# Fitting a nanobody to a helical patch on an EthD domain protein

A tyrosine projecting from a helix marked this site, with hydrophobic strand residues to one side and a helical histidine to the other. It belongs to the target, an EthD domain-containing protein from Pleosporales. All structures and outcomes here were computed, and none was checked by experiment.

Target sequence: MAAEGQPPLIRITVFAQHNPKLSESEFNEHWATKHGPLVAEWLQKNGIVKYVQYHTTSEARGLLSLPTLSFDGVAEFWVKDYRDFENAYSDPFYHEVVKKDEEYLFDVSTMRVTAGIELSIIEDGKIVEDPHGHL

Starting nanobody: QVQLQESGGGLVQAGGSLRLSCVASGRIFSSYVMVWFRQAPGKERKFVAAIKGGRTGYAESVKGRFTISRDNAKNTVHLQMNSLKPEDTAVYYCHSFLLFSFLDYWGKGTQVTVSS

Numbering runs sequentially along each chain and follows no antibody scheme. In the starting model, binder Val33 and Leu99 lay against that tyrosine, target Tyr89, while binder Val35, Phe47, Ala50 and Phe97 surrounded target His95. Each round changed the best design so far, the parent sequence, and was judged against it.

## Round 1: F100L

F100L was disfavored by the calculation. Binder Phe100, in CDR3, had reached target Val14, Phe85, Tyr89 and Val113. Leucine kept all but Tyr89, and binder Val35 also lost touch with target His95. The smaller side chain probably filled this hydrophobic pocket less well, and phenylalanine was retained.

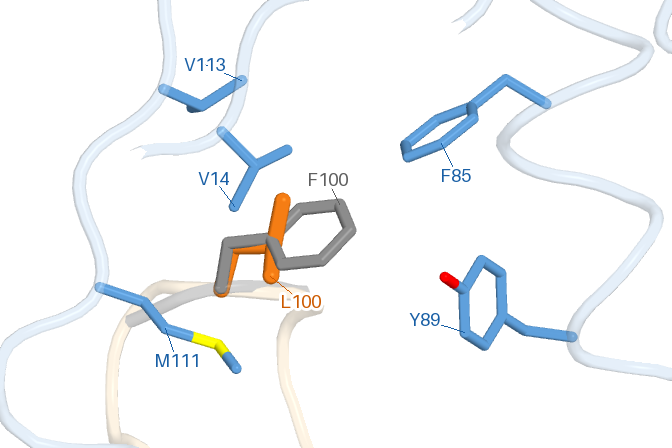
F100L beside target Val14, Phe85, Tyr89, Met111 and Val113, with the old side chain gray, the new one orange and target residues blue. Throughout, dashed lines are the polar contacts of just the one model drawn; a bond that most other predictions lack is treated as absent in the text.

## Round 2: V35I

Predicted affinity decreased sharply with V35I, and the change was dropped. Binder Val35, in CDR1, had rested against target His95, but the variant could not be placed reliably. One extra carbon may have been too much among the side chains gathered around that ring.

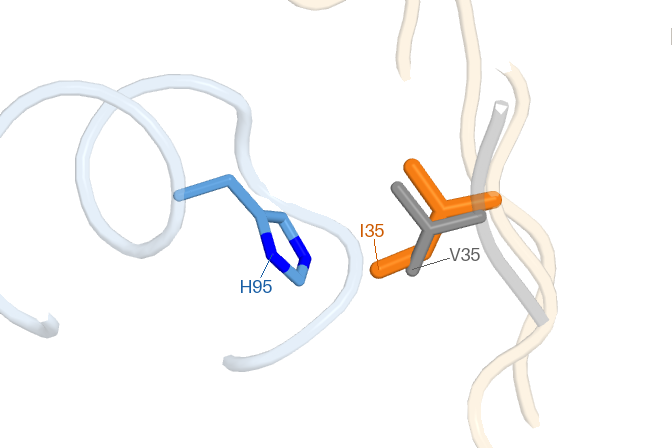
V35I next to target His95.

## Round 3: A50Y and G57L

Together, A50Y and G57L were predicted to be severely damaging. In the parent's CDR2, Ala50 touched target Ser90 and His95, and Gly57 shared a main-chain hydrogen bond with Ser90. The variant gave no trustworthy complex and was discarded. Crowding seemed likely where the chains approached so closely, though either change could have caused it.

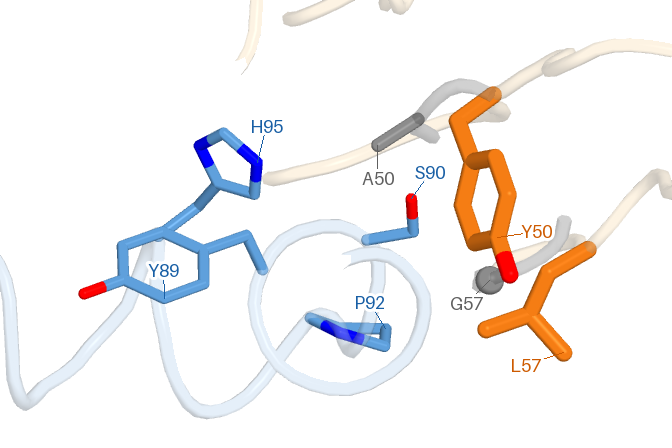
A50Y and G57L with target Tyr89, Ser90, Pro92 and His95.

## Round 4: K52N and F100K

K52N with F100K made a far poorer predicted binder, leaving the parent sequence in place. Asparagine could not preserve the salt bridge from CDR2 Lys52 to target Glu86, and lysine brought a charge to the position that had filled the hydrophobic pocket. Burying a charge is usually costly, but the binding geometry was uncertain and the two effects could not be separated.

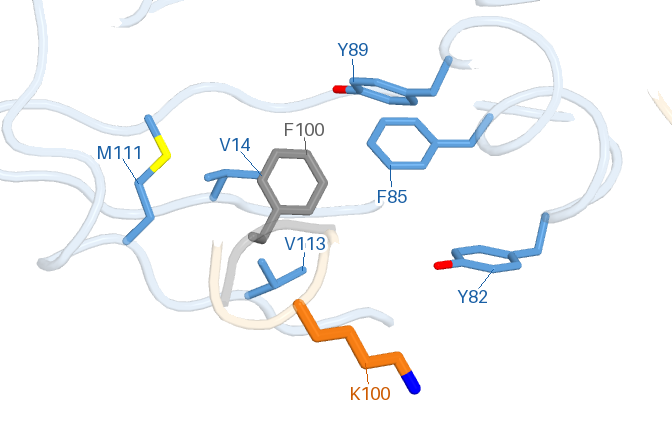
F100K, laid onto the parent's pose, among target Val14, Tyr82, Phe85, Tyr89, Met111 and Val113.

## Round 5: L99P

L99P was favored by the calculation and entered the parent sequence. Like leucine before it, the CDR3 proline leaned on target Tyr89, while a salt bridge between framework Glu44 and target Lys100 disappeared. Those contacts did not explain the gain. Proline restricts the backbone, so it may have steadied the loop that presented binder Phe100.

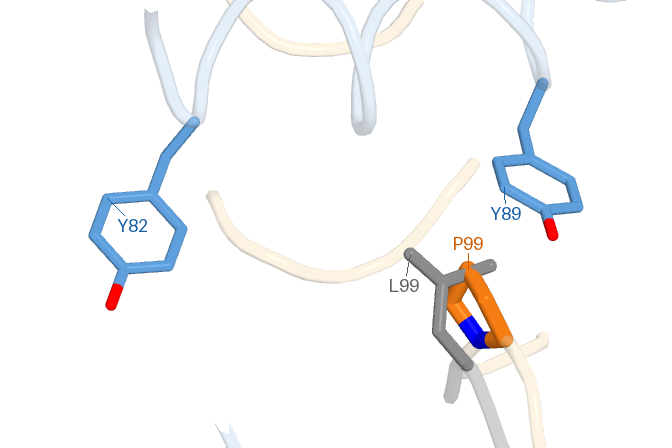
L99P near target Tyr82 and Tyr89.

## Round 6: K52D

K52D was computed to be highly unfavorable and was not kept. Binder Lys52 had paired with target Glu86, and with aspartate there no dependable pose emerged. The change presumably turned an attraction into repulsion between two carboxylates.

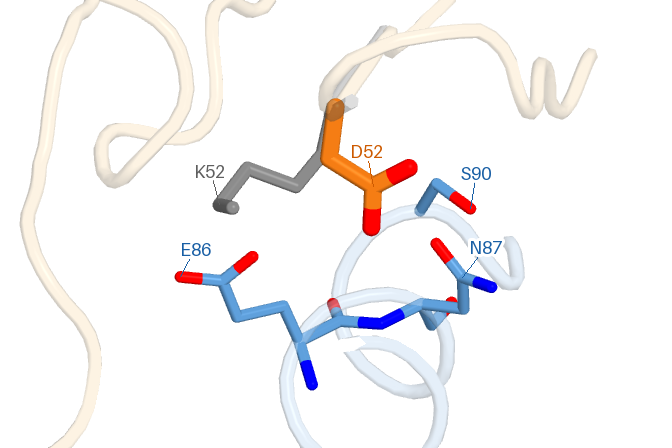
K52D facing target Glu86, Asn87 and Ser90.

## Round 7: F97Y and F100L

The calculation strongly disfavored F97Y combined with F100L, so both CDR3 phenylalanines stayed. In the parent, Phe97 sat against target Tyr89, Tyr94 and His95, and the pocket around Phe100 now included target Met111. The variant's placement was unresolved. Leucine had already been unfavorable alone, and whether the new hydroxyl at 97 added to the cost remained uncertain.

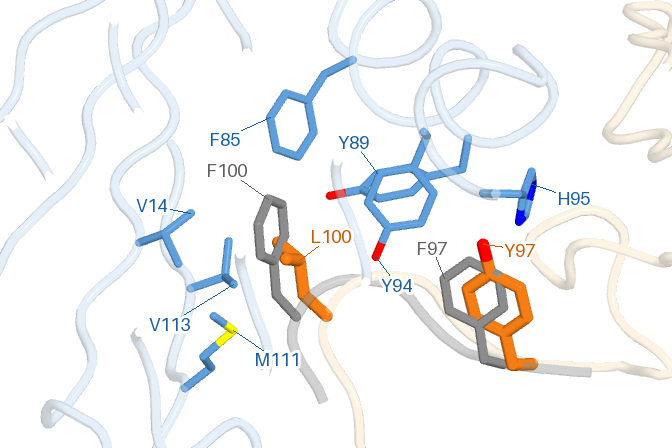
F97Y and F100L with target Val14, Phe85, Tyr89, Tyr94, His95, Met111 and Val113.

## Round 8: H95F and F100Y

With H95F and F100Y, predicted affinity fell steeply, and the pair was set aside. The binder's own His95, in CDR3, had formed a hydrogen bond to target Lys99, which a phenylalanine side chain cannot do. Tyrosine meanwhile added a hydroxyl to the ring that occupied the pocket. No convincing complex formed, and this round could not apportion the loss.

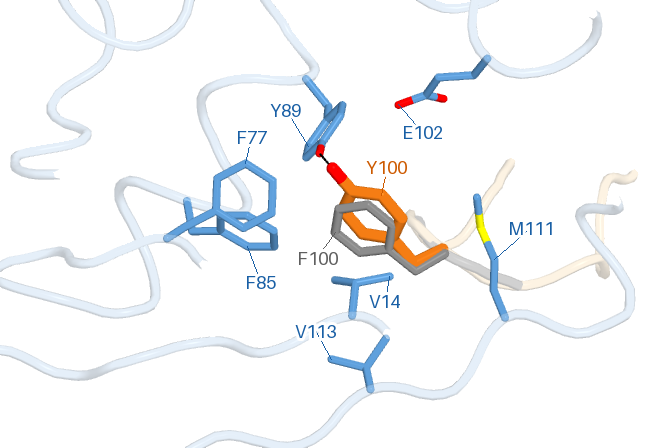
F100Y amid target Val14, Phe77, Phe85, Tyr89, Glu102, Met111 and Val113.

## Round 9: V35L and T56L

V35L plus T56L gave a much poorer predicted binder, and neither was kept. Binder Leu35 still met target His95, and CDR2 Leu56 only grazed target Ser90, as threonine had. Binder Glu44 even regained its salt bridge to target Lys100, so the contacts left the result unexplained. Taken with V35I, it suggested that position 35 had little room beyond valine.

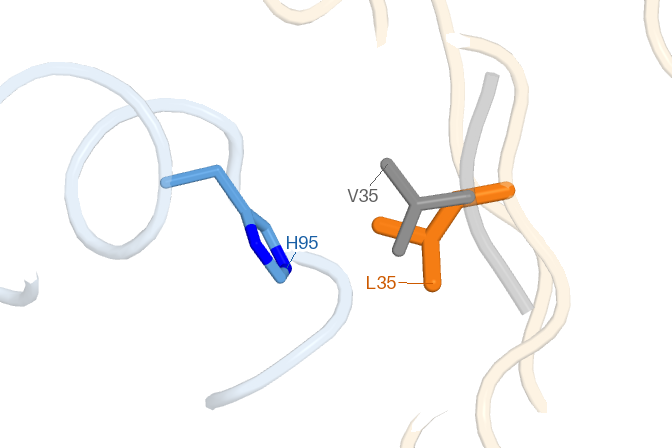
V35L against target His95.

## Round 10: A50Q

A50Q was predicted to be very damaging, so alanine remained. Its methyl group had been tucked against target Ser90 and His95, whereas the glutamine variant could not be positioned with confidence. This single change supported the suspicion from round 3 that binder position 50 was short of space.

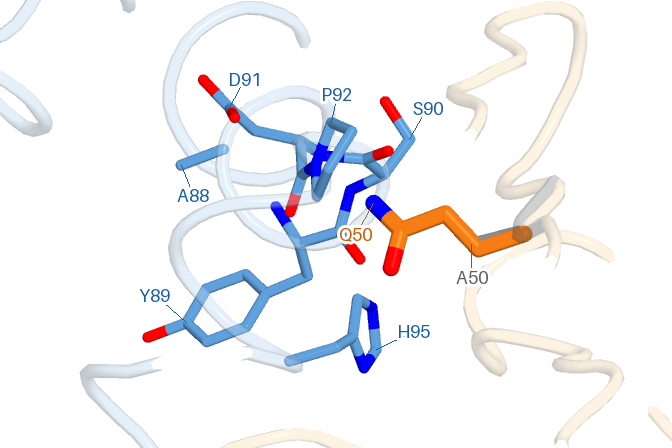
A50Q, laid onto the parent's pose, near target Tyr89, Ser90, Asp91, Pro92 and His95.

## Round 11: K52A and D104E

Predicted affinity increased with K52A and D104E, and both were carried forward. Binder Ala52 gave up the salt bridge to target Glu86 and settled against Tyr89 and Ser90, while binder Gly54 gained a backbone hydrogen bond to target Asn87. In CDR3, Glu104 kept the salt bridge that aspartate had made with target Lys99. The small alanine may have let CDR2 sit closer to the helix, although neither change was tested alone.

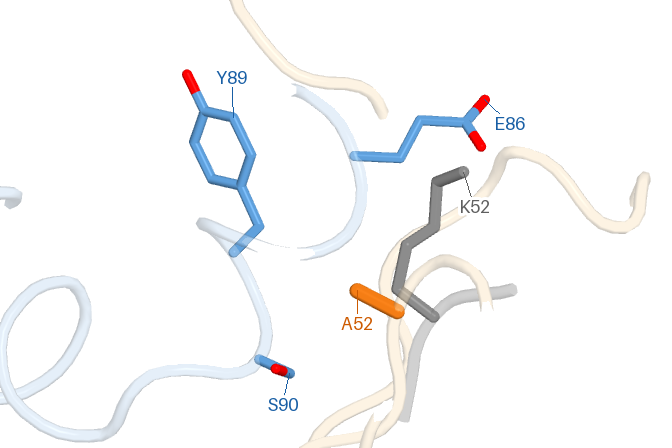
K52A alongside target Glu86, Tyr89 and Ser90.

## Round 12: G54T and F102A

G54T with F102A was predicted to be advantageous, and the variant became the parent sequence. In CDR2, Thr54 preserved the backbone hydrogen bond to target Asn87, added another bond to that residue and rested on target Arg83. In CDR3, Phe102 had only brushed target Val108 and Ser109, whereas alanine sat against Ser109. Threonine's hydroxyl seemed well suited to this polar stretch of helix, but the gain belonged to the pair.

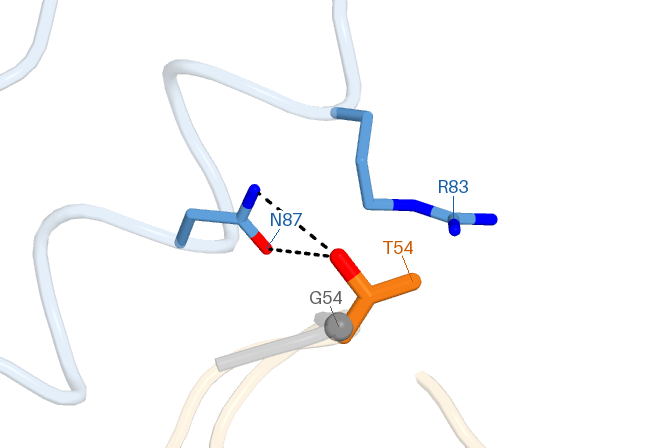
G54T with target Arg83 and Asn87.

## Round 13: A50V and A52K

A50V and A52K were computed to be unfavorable together and were dropped. Binder Val50 kept alanine's contacts with target Ser90 and His95, and Lys52 restored the salt bridge to target Glu86. However, binder Val33 left target Tyr89, and Thr54 lost its Arg83 contact and its backbone bond to Asn87. The larger side chains may have pushed the binder off the helix.

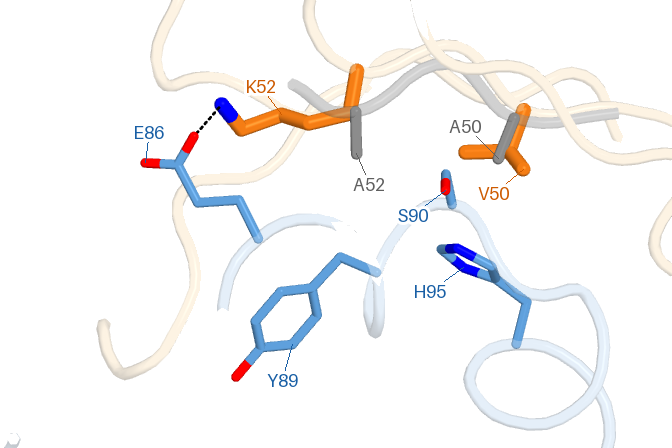
A50V and A52K beside target Glu86, Tyr89, Ser90 and His95.

## Round 14: R55I and A102Q

R55I with A102Q lowered predicted affinity, so the parent sequence stood. In CDR2, Ile55 touched target Ser90 as well as arginine's old partner Asn87, and binder Gln102 stayed on target Ser109. Neighboring Thr54, though, lost its hold on target Arg83 and its hydrogen bonds to Asn87. That loss plausibly outweighed the extra packing.

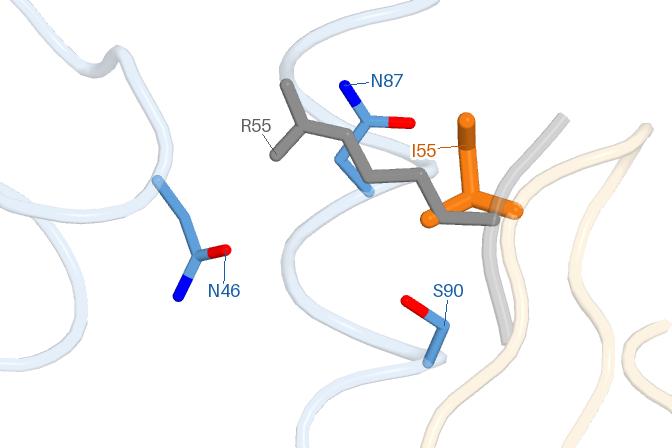
R55I near target Asn46, Asn87 and Ser90.

## Round 15: A50S

A50S was predicted to be tolerated, with no clear gain, and the parent kept alanine. Binder Ser50 still lay against target His95 and now donated a hydrogen bond to the backbone of target Ser90. Serine was apparently small enough to fit, and its new bond may only have repaid the cost of removing water from the hydroxyl.

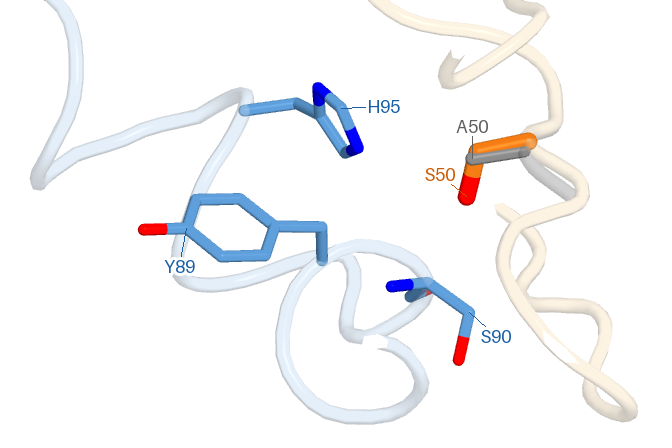
A50S with target Tyr89, Ser90 and His95.

## Round 16: F100Y

On its own, F100Y left predicted affinity about the same and was not adopted. Binder Tyr100 retained target Val14, Phe85, Met111 and Val113, and exchanged Phe77 for packing and a hydrogen bond with Tyr89. Binder Phe97 lost its own Tyr89 contact, so gains and losses may have cancelled. This pointed to H95F as the likelier problem in round 8, although the parent sequence had since changed.

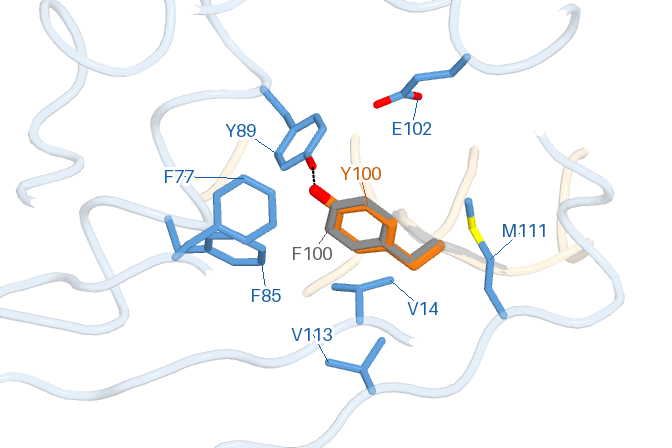
F100Y surrounded by target Val14, Phe77, Phe85, Tyr89, Glu102, Met111 and Val113.

## Round 17: G57S and F100Y

Combining G57S with F100Y was disfavored by the calculation, and neither was kept. Binder Gly57 had only skimmed target Ser90 and Pro92, while serine pressed against both and hydrogen-bonded to the Ser90 backbone. Binder Tyr100 held the pocket and again bonded to target Tyr89. Elsewhere, binder Arg55 gained target Ser90, and Phe97 traded target Tyr89 for Lys99. The added contacts did not account for the decline. Since F100Y alone was neutral in this parent, serine was the probable cause, perhaps because the backbone there preferred glycine.

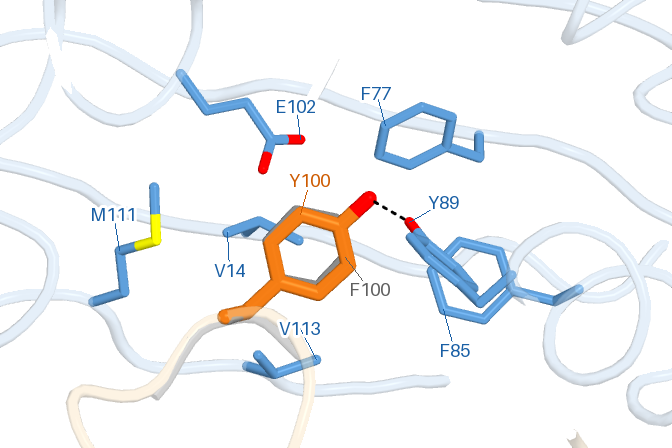
F100Y in the double variant, with target Val14, Phe77, Phe85, Tyr89, Glu102, Met111 and Val113.

## The resulting design

The best design came from round 12 and carried K52A, G54T, L99P, F102A and D104E. It was a far better predicted binder than the starting nanobody, and its interface was modelled with confidence.

Final nanobody: QVQLQESGGGLVQAGGSLRLSCVASGRIFSSYVMVWFRQAPGKERKFVAAIAGTRTGYAESVKGRFTISRDNAKNTVHLQMNSLKPEDTAVYYCHSFLPFSALEYWGKGTQVTVSS

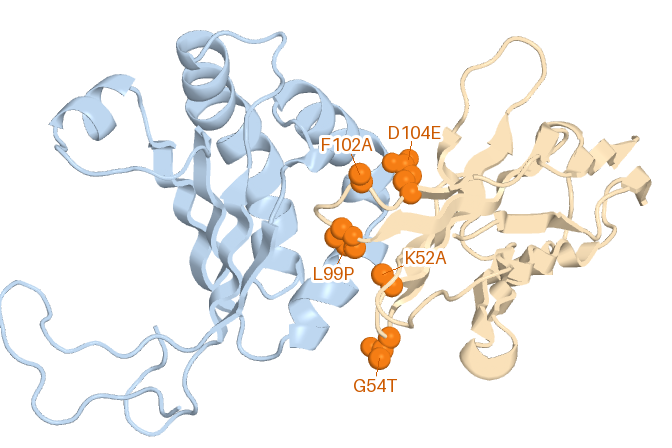
The whole final complex, with the target pale blue, the binder pale orange and side chains that differ from the start as orange spheres.

## What this target wants from a binder

The predictions favored an aromatic ring at binder position 100, either phenylalanine or tyrosine, in the pocket lined by target Val14, Phe77, Phe85, Met111 and Val113. Proline was preferred to leucine at 99, where it joined binder Val33, Ala52 and Phe97 around target Tyr89. Target His95 was best enclosed by binder Val35, Phe47, Phe97 and a small residue at 50, alanine or serine.

At the polar rim, the favored design bonded Thr54 to target Asn87 and directed its own His95 and Glu104 at target Lys99, although Glu104 also lay near the like charge of target Glu103. Ala52, Thr54, Ala102 and Glu104 were each supported only as part of a paired change.

The calculations argued against enlarging binder Val35, putting a bulky residue at 50, placing aspartate at 52 near target Glu86, or giving up the ring at 100. Less directly, they cautioned against replacing binder Gly57 or His95. A close fit along the target's helices appeared to matter more for predicted affinity than keeping every salt bridge or adding another hydrogen bond.